Scientist: The target is an RRM domain-containing protein from Coemansia, possibly just one domain of it: MNAVRTQALRSAHHSKTITVKHNIDGVTNMSESLALLGHLKKFGTLVSFRFMRDPLTQERTGLAFASYMHFDDVNKAVSSRRQIVSGLQAPFNSIEVANFIESPNSNA

The starting minibinder is: MLKIRPVRNPKEGEIELRISDGKKEFTLPAFEYYKDGKRRYVINLIPKDPKDEIPITDEIIKIITKAAKILEKRLQ

This is the structural model for those sequences.
Amino acid sequence: MNAVRTQALRSAHHSKTITVKHNIDGVTNMSESLALLGHLKKFGTLVSFRFMRDPLTQERTGLAFASYMHFDDVNKAVSSRRQIVSGLQAPFNSIEVANFIESPNSNA
Amino acid sequence: MLKIRPVRNPKEGEIELRISDGKKEFTLPAFEYYKDGKRRYVINLIPKDPKDEIPITDEIIKIITKAAKILEKRLQ
Repeated sequence: MNAVRTQALRSAHHSKTITVKHNIDGVTNMSESLALLGHLKKFGTLVSFRFMRDPLTQERTGLAFASYMHFDDVNKAVSSRRQIVSGLQAPFNSIEVANFIESPNSNA
Repeated sequence: MLKIRPVRNPKEGEIELRISDGKKEFTLPAFEYYKDGKRRYVINLIPKDPKDEIPITDEIIKIITKAAKILEKRLQ
């Protein structure tokens, strides 16, 4: 029971998380971070958002993770893979979103 | 009046922004990085307890937006 329950909880947690691939030249400061966050809040109730840091170099990776409260929020968010974020400046204003579990391999 | 105090977080090697309105205090982790030789910050919103599913509300965003404007002025 404990091992199966733990695995199910981890899967449920990850299934409420999306990856957000973005251009680091488009999200360079706190104001642009808030624009991205405001865009993601349109799909549902966010409970966390964080930028990924390269574990070796400690630099920006162009990936972020957002977690929603509800699975339906995630389904709305990933229904369009490529999205344009208002409040960011072209040509750095597009993002790609995917379920965390089914995230594509980075940069094929 | 908002008071903003950057504090180094030794575990993450990052700056935590402590934001106070005189009654409540909020902590906002700031991801510090460099671009073109200039120090820049982007915002994380992570609950202190990862088990807490507290929504990021429009009210919280308004507070953080005000704090970000103040801090970005100081960094110029």

All structures and binding effects we discuss are predicted by computer, not measured at the bench.

What does N44F do in the first round?

Colleague: Predicted binding is stronger, and this becomes the current lead. The binder's loop asparagine lies against target R50 and hydrogen-bonds to the F51 backbone. Phenylalanine makes a backbone-to-backbone bond there and rests against target F51 and R53, whose ring and flat charged group plausibly suit an aromatic neighbour.

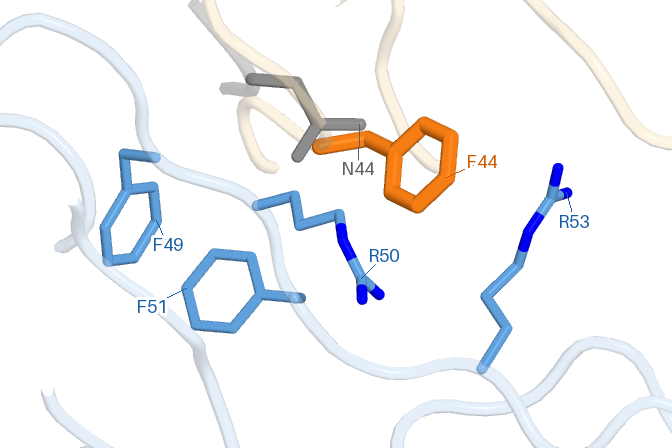
N44F beside target F49, R50, F51 and R53, with the old side chain gray, the new one orange and target residues blue. Each close-up shows one of several predicted models, with close polar atoms joined by dashes; the discussion ignores those that don't recur across predictions.

Scientist: What about V42D/F44E/E53K?

Colleague: The modelled interface deteriorates sharply. Binder V42, on strand 4, nestles among target V27, T28, N29, F51 and R60. Aspartate gives up much of that coverage, although it and E44 form salt bridges with target arginines. Binder K53 also sits near the like-charged target K16. Either cost could outweigh the new bridges.

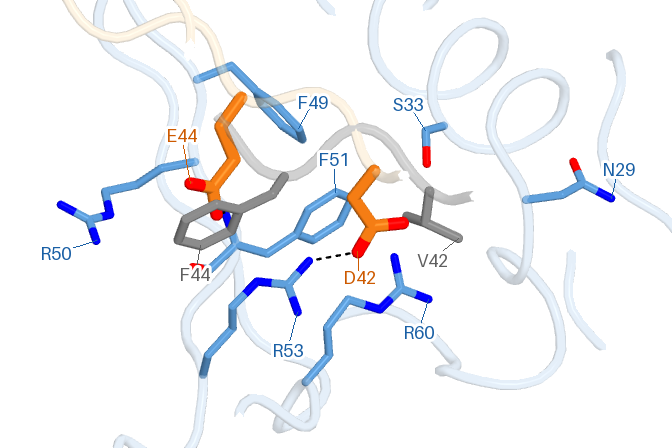
V42D and F44E among target N29, R50, F51, R53 and R60.

Scientist: And Y33D/R40S/P47I?

Colleague: Predicted binding is weaker. On binder strand 3, aspartate loses the tyrosine's contact with target T28. Binder S40 gains a hydrogen bond to the T28 backbone, and I47 reaches target V47 as well as S48. Losing the ring may matter, but the mutations aren't separated.

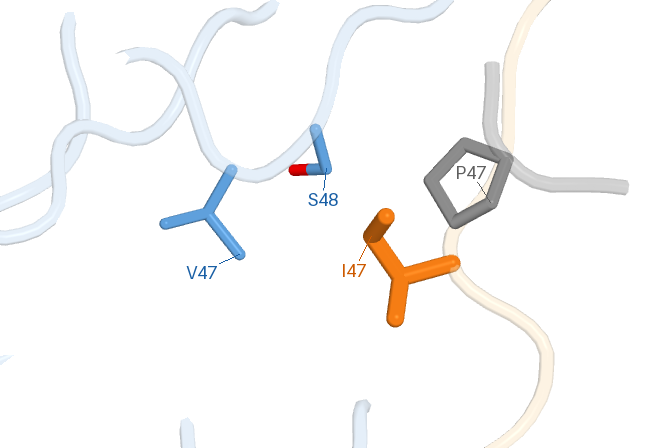
P47I beside target V47 and S48.

Scientist: How does I56V fare?

Colleague: It is predicted to weaken binding. The binder's loop isoleucine lies along target L46, V47 and S48, with a backbone hydrogen bond to K41. Valine retains only the L46 contact and backbone pairing, so it is probably too short.

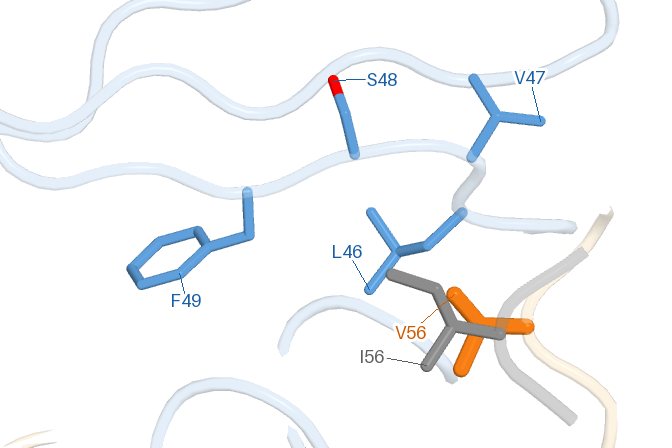
I56V near target L46, V47, S48 and F49.

Scientist: Next is L45E/D58N/I61N.

Colleague: Predicted binding is far weaker, and the binder's placement becomes uncertain. In the current lead, L45 touches target R50, while helix residues D58 and I61 meet target K41 through a salt bridge and packing, respectively. Removing that charge pair and making hydrophobic positions polar could both hurt.

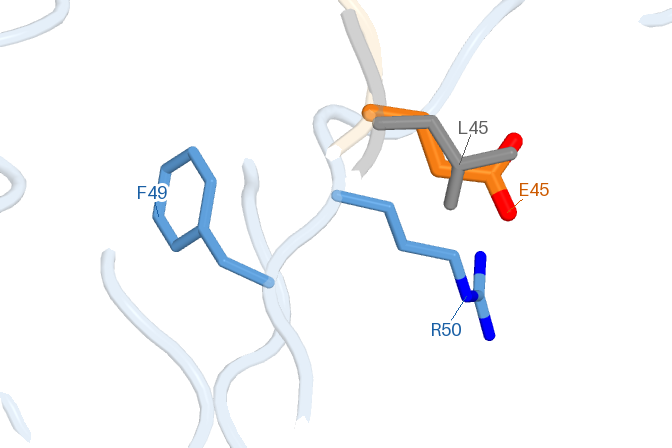
L45E near target F49 and R50.

Scientist: What happens with V42R?

Colleague: The modelled interface deteriorates badly, with no reliable bound arrangement. I infer that a long, charged side chain fits poorly in the valine's snug site by target F51, especially with target R60 alongside.

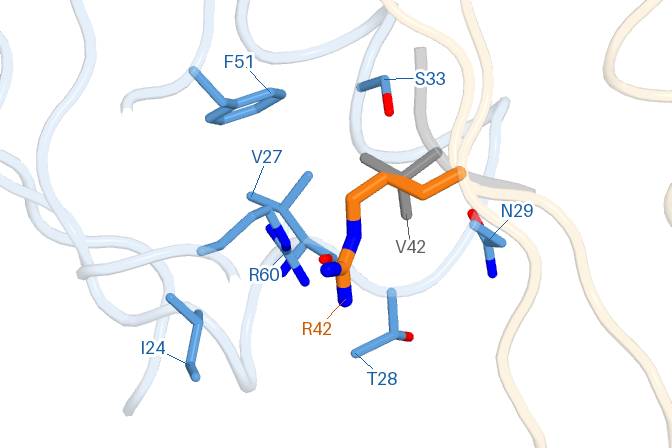
V42R laid onto the earlier design's pose, among target V27, T28, N29, F51 and R60.

Scientist: And L17Y, on binder strand 2?

Colleague: Predicted binding is much weaker. Leucine touches target M30, whereas tyrosine makes no lasting contact, and binder I4 loses M30 too. The larger ring may disturb the hydrophobic cluster around that methionine.

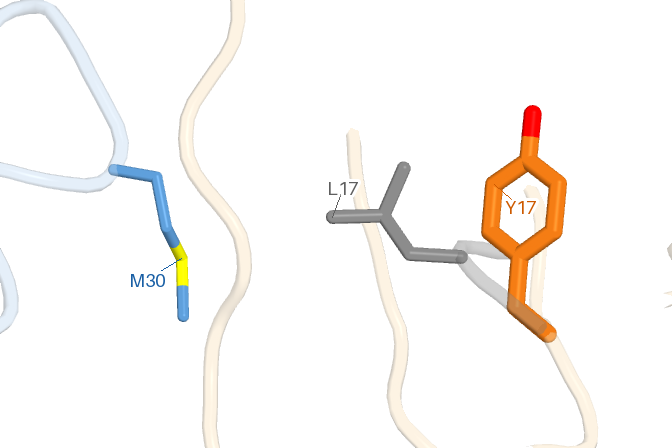
L17Y near target M30.

Scientist: What does Y41M do?

Colleague: It is predicted to weaken binding greatly. This binder strand 4 position keeps its backbone bond with target M30, but the side-chain packing disappears, as do the M30 contacts of binder I4 and L17. The tyrosine ring seems to help enclose M30.

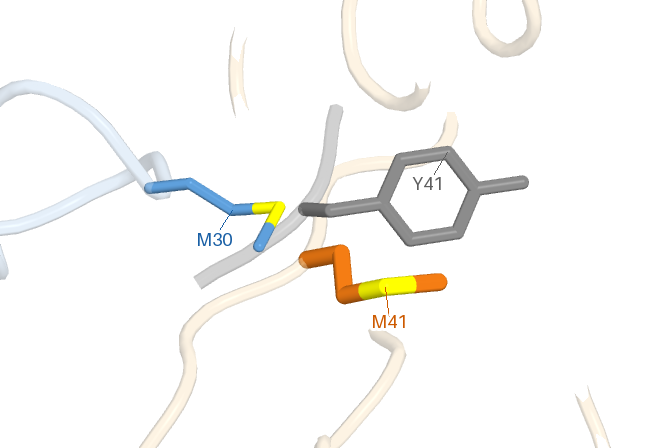
Y41M beside target M30.

Scientist: How about A30S/I43V/F44S?

Colleague: Predicted binding is far weaker. Binder S30 only grazes target M30, and V43 keeps isoleucine's contacts with target M30, S33 and L34. Binder S44 trades the ring's packing against target F51 and R53 for R50. Smaller side chains may fill the interface less well, though no single mutation can be blamed.

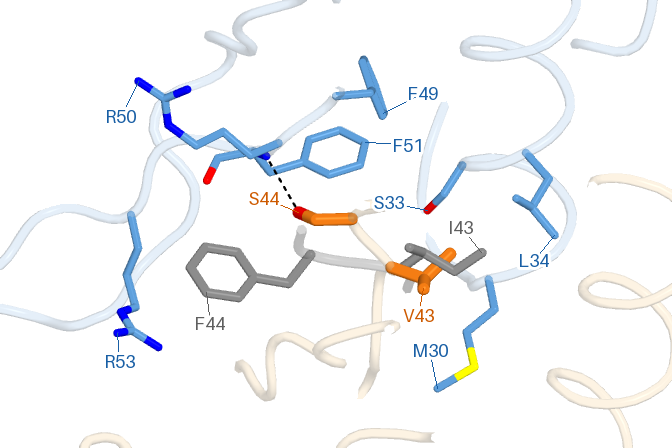
I43V and F44S near target M30, S33, L34, R50, F51 and R53.

Scientist: And T57V?

Colleague: The modelled interface deteriorates severely, leaving the binding position unresolved. Binder T57 only brushes target K41, so contacts don't explain this. It sits just before the binder's helix, where its hydroxyl may cap exposed backbone groups, which valine cannot do.

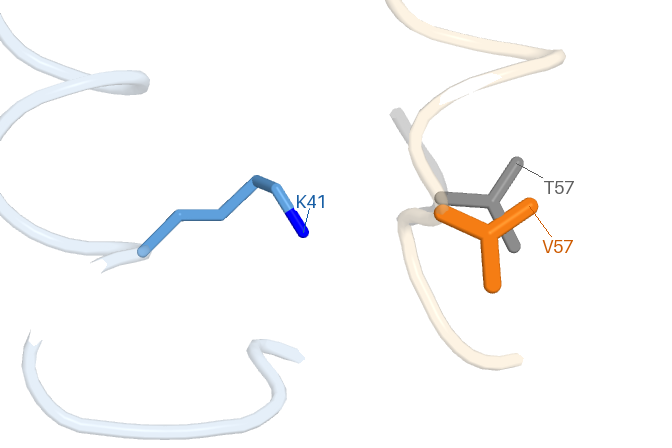
T57V near target K41.

Scientist: What about I56T?

Colleague: Predicted binding is much weaker, without a dependable placement. Threonine is both shorter and more polar than isoleucine. Together with the valine round, this suggests the target's L46 to S48 stretch prefers a larger hydrophobic partner.

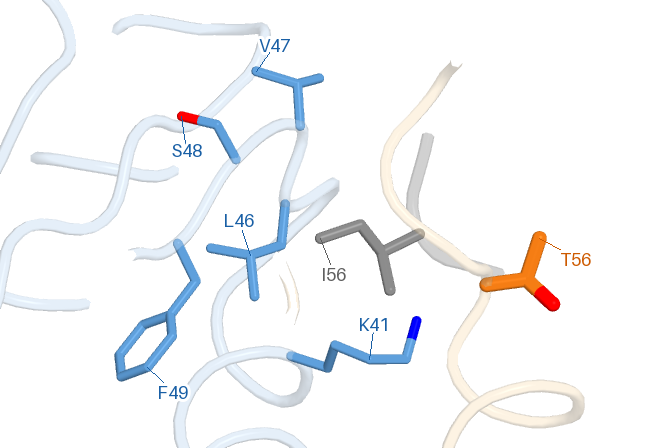
I56T laid onto the earlier design's pose, near target K41, L46, V47 and S48.

Scientist: Then Y33F/F44E/L45V?

Colleague: Predicted binding is essentially unchanged, so the current lead stays. Binder F33 keeps target T28 and adds R60. Binder E44 lies against target R50 and hydrogen-bonds to the F51 backbone, while V45 exchanges R50 contact for backbone pairing with target F49. In this combination, position 44 manages without a ring.

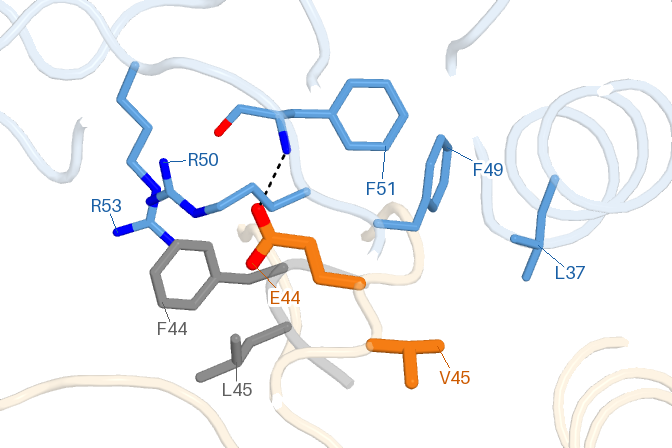
F44E and L45V near target F49, R50, F51 and R53, with the old binder laid onto the new pose.

Scientist: How does T57D do?

Colleague: It is predicted to weaken binding. Aspartate makes no persistent target contact, despite the nearby target K41. It can cap a helix, which might explain why it costs less than valine.

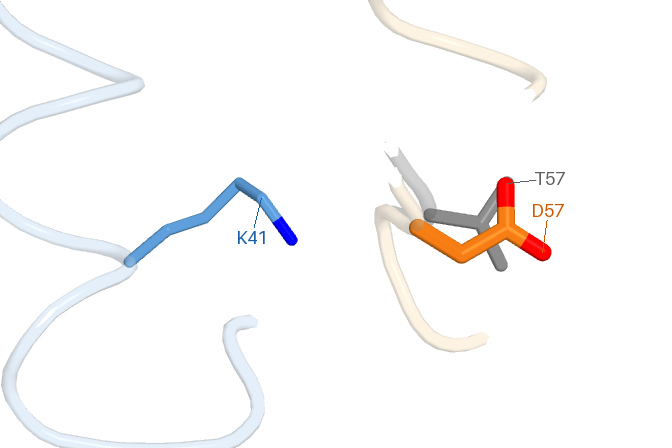
T57D near target K41.

Scientist: And I43F/F44E/I64A?

Colleague: The modelled interface improves, making this the current lead. Binder F43 keeps isoleucine's contacts with target M30 and L34 and its backbone bond to S33. Binder E44 touches target R50 and F51, bonds to the F51 backbone and forms a salt bridge with R53. On the binder's helix, A64 still meets target L34. Alanine may make room for the new ring, but the gain belongs to the set, since F44E also appears in rounds that bring none.

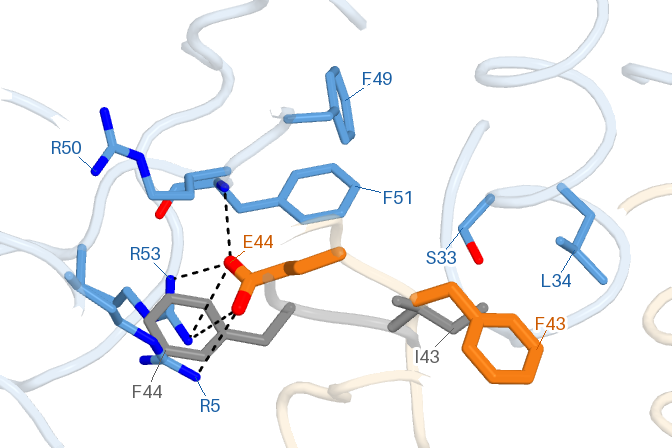
I43F and F44E near target S33, L34, R50, F51 and R53.

Scientist: What comes of P55L/A68M/E72F?

Colleague: Predicted binding is far weaker, and the binder shifts. Its L55 adds target M69 to the T45 contact, and M68 still touches target M30. However, F72 loses the glutamate's hydrogen bonds to target S31 and the M30 and S31 backbone. That polar anchor on the binder's helix is the likeliest loss.

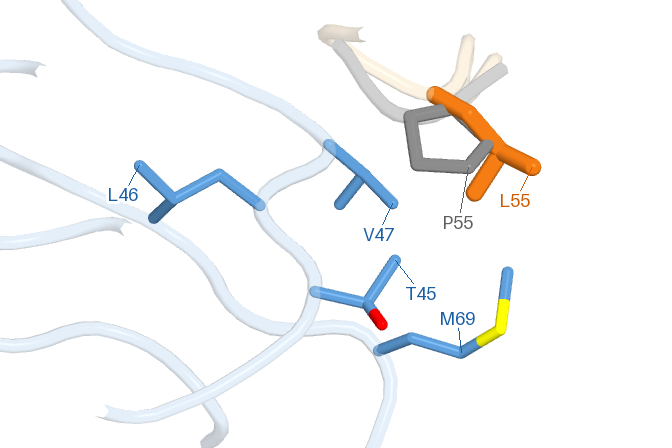
P55L near target T45, L46, V47 and M69.

Scientist: What about E53P?

Colleague: It is predicted to strengthen binding and is carried into the current lead. Like glutamate, proline touches target V47, and binder P55 now does too. The contacts change little, so stiffening of the binder's loop is a possible explanation.

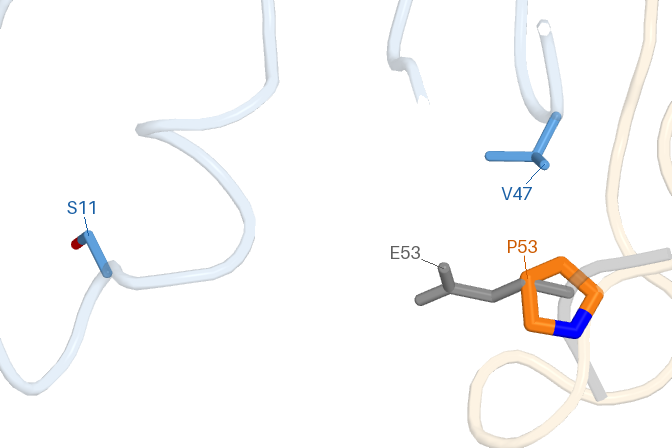
E53P near target S11 and V47.

Scientist: And I61S?

Colleague: Predicted binding is weaker. The binder's helix isoleucine rests against target K41, which serine scarcely reaches. A hydrophobic side chain probably suits the lysine's carbon stem better.

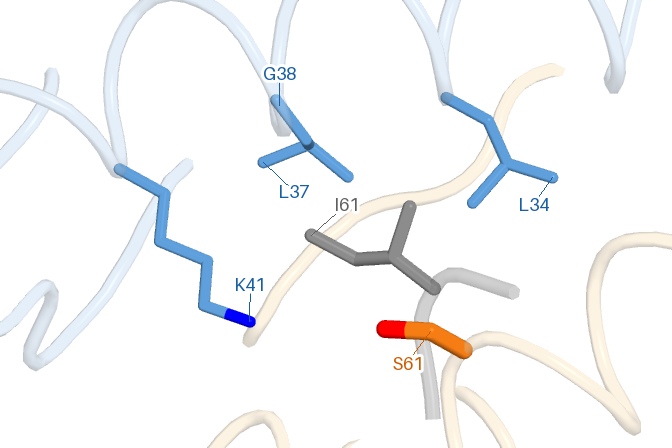
I61S facing target L34, L37, G38 and K41.

Scientist: What does K51N do?

Colleague: The modelled interface deteriorates. The binder's loop lysine has no consistent target contact, and asparagine just skims target M69. Elsewhere, binder E44 loses its salt bridge to target R53, and binder L17 loses M30. Any effect seems indirect, and local contacts don't explain it.

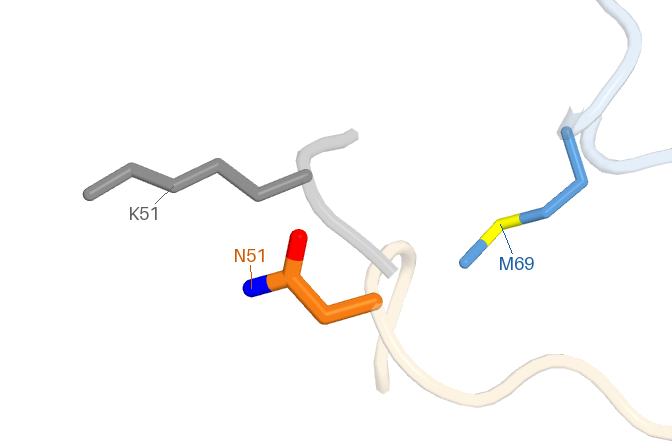
K51N near target M69, with the old binder laid onto the new pose.

Scientist: Which design is best overall?

Colleague: The one carrying I43F/N44E/E53P/I64A relative to the start. Its predicted binding is far stronger than the starting design's, and its interface is modelled with confidence. Its sequence is: MLKIRPVRNPKEGEIELRISDGKKEFTLPAFEYYKDGKRRYVFELIPKDPKDPIPITDEIIKIATKAAKILEKRLQ

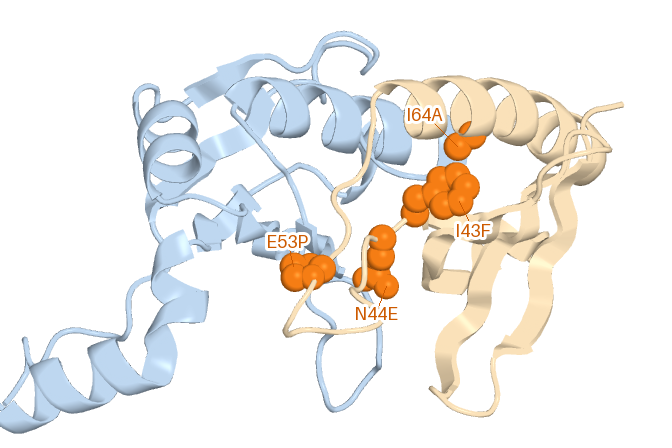
The final complex, with the target pale blue, the binder pale orange and side chains that differ from the start as orange spheres.

Scientist: So what does this target want from a binder?

Colleague: The predictions favor a hydrophobic enclosure for target M30 and L34, including binder L17, Y41 and F43, the last paired with a small A64. Binder E72 supplies hydrogen bonds at target M30 and S31. Binder position 42 needs a compact nonpolar side chain, as designs with either charge there fare badly.

Along the target's L46 to F51 stretch, the predictions favor backbone pairing through binder positions 45 and 56, with isoleucine at 56 and proline at 53. Position 44, facing target F51 and R53, can take phenylalanine or, in suitable company, glutamate. Binder I61 is best left hydrophobic against target K41.

They argue against shortening I56, swapping L17 for tyrosine or Y41 for methionine, and trading away packing for salt bridges. They also favor keeping binder T57 and K51, although neither makes much contact with the target.